Designing a minibinder for a DJ-1/PfpI family protein

The target is a DJ-1/PfpI family protein from Eubacteriales.

Target sequence: MAMFYLFLADGFEETEALAPLDMMRRAKIEVKTVGVTGEVVTGSHGVPVKADLKPEEISYNDIDGVVLPGGMPGTINLIKSDAVAKATTYCFENNKITAAICAAPSVLGNLGILKGKKATCFPGFEKELEGATYTAAPVEVDGNVITGKGAGCAILFGKAIVEKVLSAEAANKVCGDMQCP

Starting binder sequence: GVQAQFERIMGLFDEAARLPDPGEKEELHIHALHLLISFVAKNKVTDERYDRMLAAHEAVARS

Modelled complex:
Amino acid sequence: MAMFYLFLADGFEETEALAPLDMMRRAKIEVKTVGVTGEVVTGSHGVPVKADLKPEEISYNDIDGVVLPGGMPGTINLIKSDAVAKATTYCFENNKITAAICAAPSVLGNLGILKGKKATCFPGFEKELEGATYTAAPVEVDGNVITGKGAGCAILFGKAIVEKVLSAEAANKVCGDMQCP
Amino acid sequence: GVQAQFERIMGLFDEAARLPDPGEKEELHIHALHLLISFVAKNKVTDERYDRMLAAHEAVARS
Repeated sequence: MAMFYLFLADGFEETEALAPLDMMRRAKIEVKTVGVTGEVVTGSHGVPVKADLKPEEISYNDIDGVVLPGGMPGTINLIKSDAVAKATTYCFENNKITAAICAAPSVLGNLGILKGKKATCFPGFEKELEGATYTAAPVEVDGNVITGKGAGCAILFGKAIVEKVLSAEAANKVCGDMQCP
Repeated sequence: GVQAQFERIMGLFDEAARLPDPGEKEELHIHALHLLISFVAKNKVTDERYDRMLAAHEAVARS
């Protein structure tokens, strides 16, 4: 009963959240959205999304990973969330997946998760990656830590998650079906 | 203290909003966001202060 949680907070980046969500679901990976700031979460570009779950509904017995989209103020709302900190720390400490994109790798950096890891983020947020080797890559995979640069890399970020969870073959199939370049 | 750091962050957002050059504006805006991230990560920030810092951020983004 593996479960992934994708956290939504007001001001999230719509592309960065929805692309990996769509790709994970195409791959039949069980993923639920968690509304950190409420049941309906409004993205940084004004798109309202109804989250699947409240933070109180997270089950840590089944959690296999977290996905943290960026955006402002979305990233800061994620940093304030005790549920995000708890779920993300649990995943890191139990060799589960922690995935974050754009400014949201700041969440991982703030929790000490990026120490000794290669990581990427939105240009200008490198200082938030405490202890990491910043690579500026579109996507970086270092063990169970997956980071993405920004919204234009959201599909590559989702592909890396599917590949890590399942296989390169599964990730390539999802991308083929979606007509990725 | 907490009040002094809040005022520093607000001042940086306000300054960024007034900068005419897009590059300088973005650089200062990102700097203010770093300080906001650190502030929120390390402190219990009141809803009032948080809402004001977010409004200041949004003002820069729209400017």

All structures, and all gains or losses in binding, are computed rather than measured.

1. Problem: Is L36I with I37V and Y50F an upgrade over the starting binder? Solution: No, it is a large predicted downgrade. Binder Phe50 lacks tyrosine's hydroxyl and loses the hydrogen bonds to target Asn77, while the shorter Val37 gives up target Ile79. Binder Ile36 still meets target Ile76, but contact with target Gly124 disappears. Any of the changes could contribute.

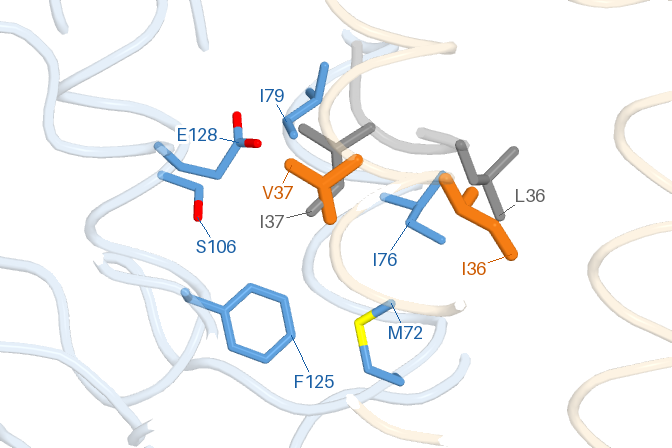
I37V and L36I near target Ile76, Ile79 and Phe125, with old side chains gray, new ones orange and target residues blue. Each close-up shows one of several predicted models, with close polar atoms joined by dashes; the text follows the consensus of the predictions, so the two can differ.

2. Problem: What is the binding verdict on A41Y? Solution: Unfavorable, with much weaker binding predicted. Binder Ala41 only grazes target Ile79 and Asn110. Tyrosine may be awkwardly large here, but the complex cannot be modelled reliably enough to tell.

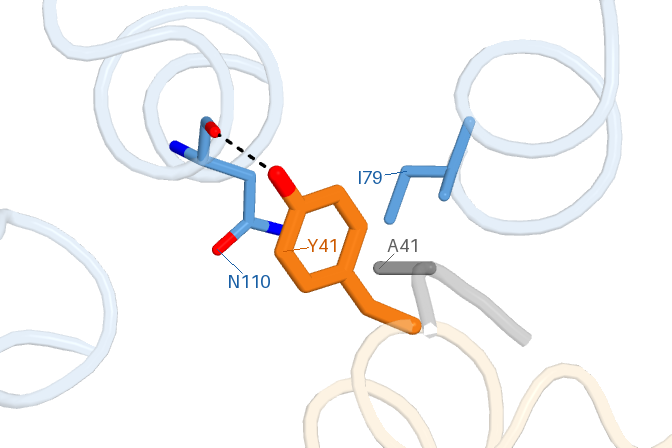
A41Y beside target Ile79 and Asn110.

3. Problem: Do A41L and V45Y make the association less stable? Solution: Yes, it is predicted to be far less stable. Both enlarge binder residues at the edge of contact, Ala41 near target Ile79 and Asn110, and loop residue Val45 near target Lys80. Crowding is plausible, though no dependable binding arrangement emerges.

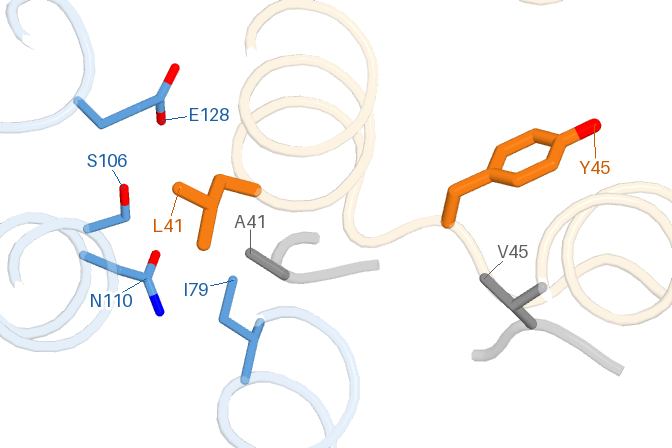
A41L and V45Y with target Ile79, Ser106, Asn110 and Glu128.

4. Problem: Determine whether binding rises after L33V, H34D and A41Y. Solution: No, predicted binding falls. Binder Asp34 forms a salt bridge with target Lys127, but loses histidine's hydrogen bonds and puts negative charge beside target Glu128. Binder Val33 keeps leucine's partners, while Val40 leaves target Ile76 and Lys80. Binder Tyr41 here rests against target Ile79 and Asn110, so a ring can fit, perhaps at a cost.

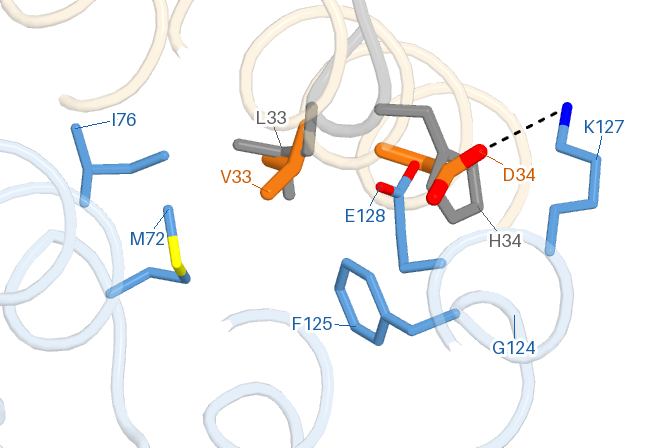
H34D and L33V near target Met72, Phe125, Lys127 and Glu128.

5. Problem: Characterise the binding outcome of H34R. Solution: Predicted binding improves, and this becomes the running best. In the binder's second helix, His34 hydrogen-bonds to target Glu128 and the Gly124 backbone. Arginine instead makes a salt bridge with Glu128 and lies along target Phe125 and Lys127. The charge pairing probably outweighs any repulsion from that lysine.

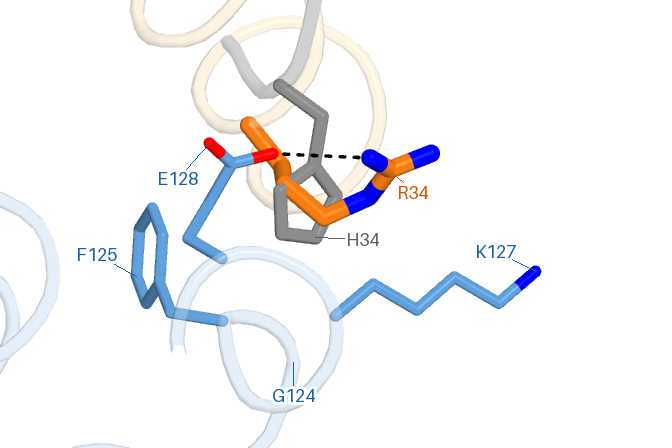
H34R with target Gly124, Phe125, Lys127 and Glu128.

6. Problem: By your best estimate, does I37V strengthen, weaken or preserve binding? Solution: It preserves predicted binding, and the running best stays. One methyl group shorter, binder Val37 keeps target Met72, Ile79 and Glu128 and trades Phe125 for Ile76. This largely hydrophobic patch seems to accept either branched side chain.

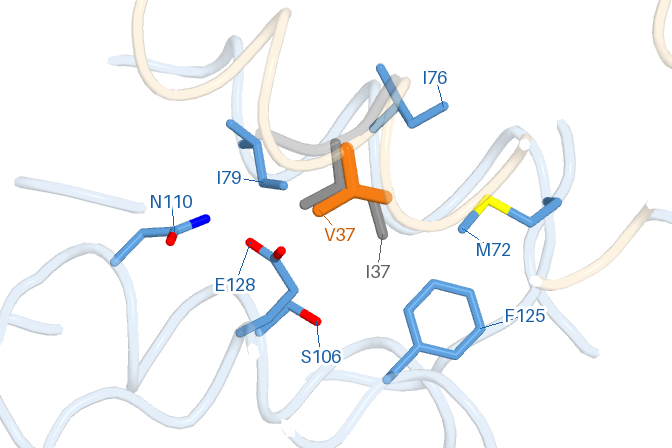
I37V among target Met72, Ile76, Ile79, Phe125 and Glu128.

7. Problem: Is R34F with V40L an upgrade over the running best? Solution: No, it is a large computed downgrade. Binder Phe34 cannot form the salt bridge to target Glu128, and Leu40 adds bulk where valine meets target Ile76 and Lys80. Either could hurt, but the binder's placement is too uncertain to reveal its new contacts.

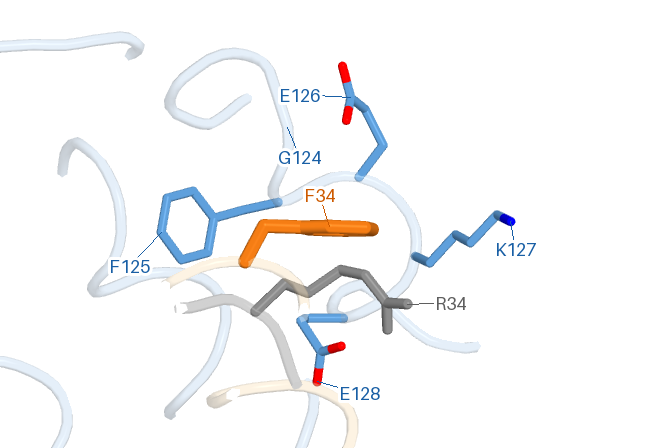
R34F near target Phe125, Lys127 and Glu128.

8. Problem: What is the binding verdict on H57Y? Solution: Indifferent, with no real difference predicted, and the change is not kept. In the binder's third helix, His57 merely brushes target Met72, whereas tyrosine settles against it. Other contacts form too, but binder Tyr50 leaves target Ile76, so gains and losses may cancel.

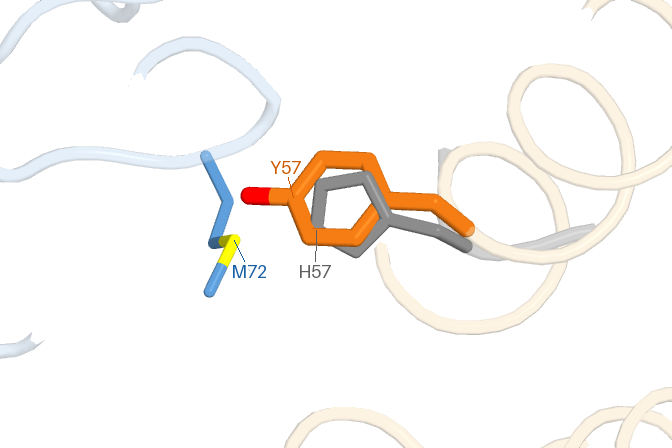
H57Y beside target Met72.

9. Problem: Do V2P and L36F make the association less stable? Solution: No, the modelled association becomes more stable, and both join the running best. Binder Phe36 offers target Ile76 a broader hydrophobic face than leucine, and binder Ile37 now reaches that residue too. Position 2, in the binder's first helix, has no lasting target contact before or after. Phe36 is thus the likelier contributor, though neither change is tested alone.

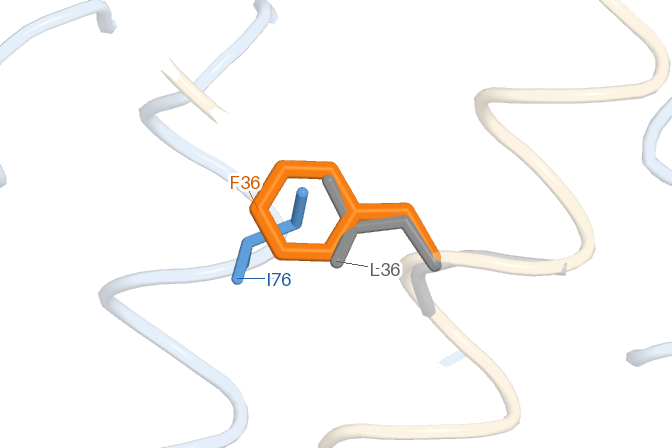
L36F beside target Ile76.

10. Problem: Determine whether binding rises after I37V now that binder Phe36 is present. Solution: No, predicted binding stays flat, and isoleucine remains. Valine holds target Ile76, Ile79 and Glu128 but releases Met72, Thr75 and Phe125. Binder Ile30 and Leu33 also lose target Phe125. The contacts do not explain why this costs so little.

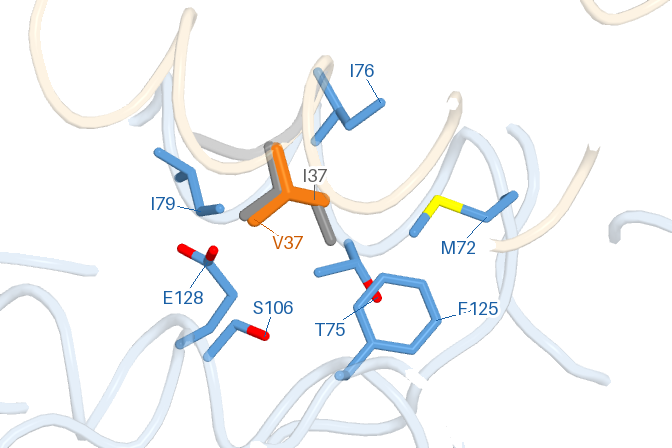
I37V among target Met72, Thr75, Ile76, Ile79 and Phe125.

11. Problem: Characterise the binding outcome of S38A. Solution: Predicted binding is impaired. The change removes a hydroxyl from the binder's second helix, yet serine and alanine both only skim target Glu128. The contacts leave this loss unexplained.

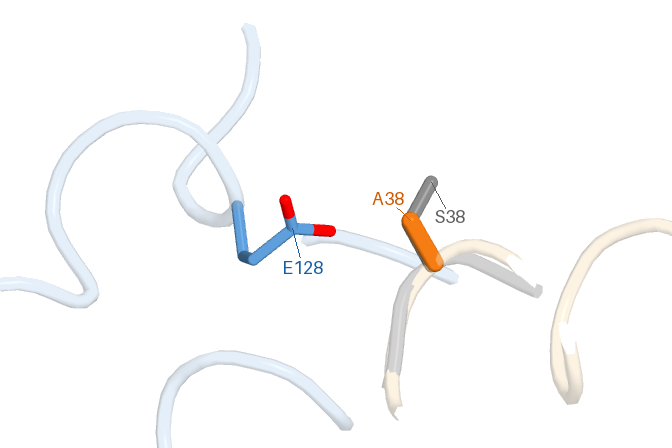
S38A near target Glu128.

12. Problem: Would you estimate that R34Q, I37V and K44G together strengthen, weaken or preserve binding? Solution: They weaken it, by the computed estimate. Binder Gln34 replaces the salt bridge to target Glu128 with a hydrogen bond. Since I37V alone is tolerated, the lost charge is a reasonable suspect. Binder position 44 stays off the target, though glycine could loosen its loop.

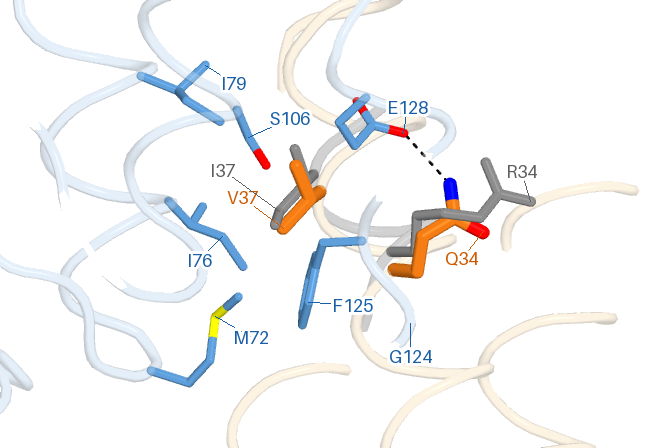
I37V and R34Q near target Met72, Ile76, Phe125 and Glu128.

13. Problem: Is S38F with Y50L an upgrade over the running best? Solution: No, it is predicted to be a steep downgrade. Binder Tyr50 rests on target Ile76 and Lys80 and hydrogen-bonds to Asn77, whereas leucine hardly reaches them. Binder Phe38 remains marginal to target Glu128, apparently offering nothing in return.

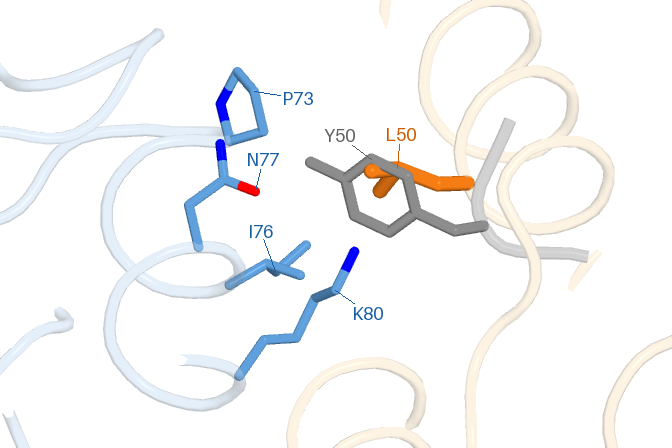
Y50L with target Pro73, Ile76, Asn77 and Lys80.

14. Problem: What is the binding verdict on L33W with R34E? Solution: Unfavorable, with far weaker binding expected. Binder Trp33 adds target Pro73 and Ile76 to leucine's partners, but binder Glu34 swaps the salt bridge for a like charge beside target Glu128. Binder Ile30 also leaves target Gly124. Repulsion is a likely cause, although tryptophan's bulk may contribute.

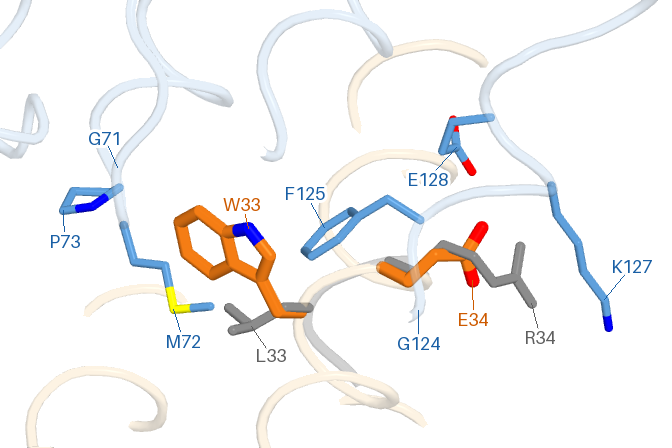
R34E and L33W near target Met72, Pro73, Phe125 and Glu128.

15. Problem: Do I30L and Y50L make the association less stable? Solution: Yes, its predicted stability drops. Binder Leu30 keeps target Phe125 while shifting from Gly124 to Phe122. Binder Leu50 retains only target Lys80, losing Ile76 and the hydrogen bond to Asn77. This again suggests that the tyrosine matters, without isolating it.

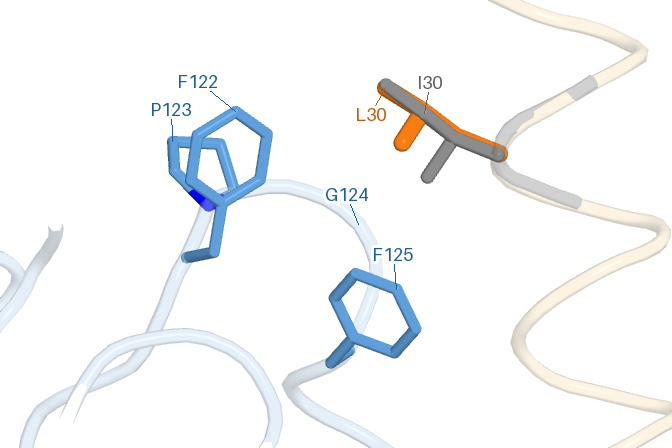
I30L with target Phe122, Pro123, Gly124 and Phe125.

16. Problem: Determine whether binding rises after I37H. Solution: No, computed binding falls. Histidine keeps most of isoleucine's partners but loses target Glu128, and binder Leu33 leaves target Phe125. Valine sheds contacts here without penalty, so the trouble is probably a polar ring in hydrophobic surroundings.

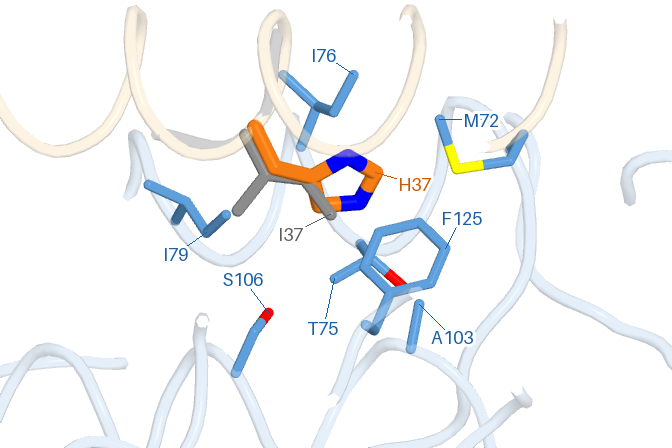
I37H among target Met72, Thr75, Ile76, Ile79 and Phe125.

17. Problem: Characterise the binding outcome of S38A, R49Q and M53F. Solution: Predicted binding improves, and all three enter the running best. In the binder's third helix, Met53 has no persistent target contact, but phenylalanine reaches the nonpolar side chains of target Pro73 and Ile76. Binder position 49 stays off the target, and Ala38 still only grazes target Glu128. Since S38A alone is unfavorable, Phe53 is the likeliest source of the gain, though R49Q may help.

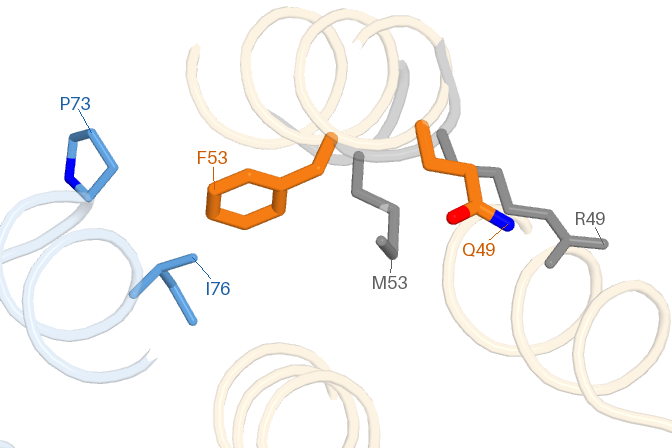
M53F and R49Q with target Pro73 and Ile76.

18. Problem: Estimate whether L33F, Y50F and H57L together strengthen, weaken or preserve binding. Solution: They are predicted to weaken it. Binder Phe33 keeps target Met72 and Phe125, and binder Leu57 lies against target Met72 and Pro73. Binder Phe50 meets target Pro73 and Ile76 but loses the hydrogen bond to Asn77, which the added hydrophobic contact may fail to replace.

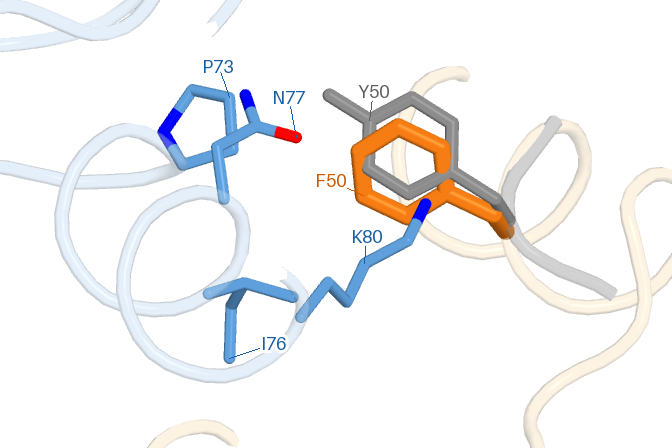
Y50F with target Pro73, Ile76, Asn77 and Lys80.

The best overall is design 17, carrying V2P, H34R, L36F, S38A, R49Q and M53F. It is predicted to bind far better than the start, with a confidently modelled interface.

Final binder sequence: GPQAQFERIMGLFDEAARLPDPGEKEELHIHALRLFIAFVAKNKVTDEQYDRFLAAHEAVARS

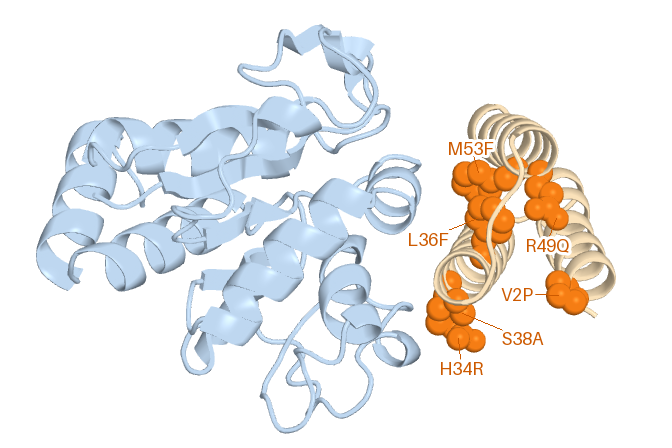
The whole final complex, with the target pale blue, the binder pale orange and side chains that differ from the start as orange spheres.

The predictions favor a hydrophobic face on the binder's second and third helices. Binder Ile30, Leu33 and Ile37 share target Phe125, with the latter two also covering target Met72, and position 37 takes isoleucine or valine. Binder Phe36, Val40 and Phe53 gather around target Ile76, while binder Phe53 and Leu54 meet target Pro73. Aromatic rings at 36 and 53 appear useful, though each arrives with other changes.

Polar contacts complete the favored interface: binder Arg34 pairs with target Glu128, the only gain traced to a single change, and binder Tyr50 hydrogen-bonds to target Asn77. The predictions disfavor histidine at binder position 37, large side chains at 41 and S38A on its own. On the less direct evidence of combined changes, they also disfavor acidic residues at 34, giving up its arginine, and replacing Tyr50 with phenylalanine or leucine.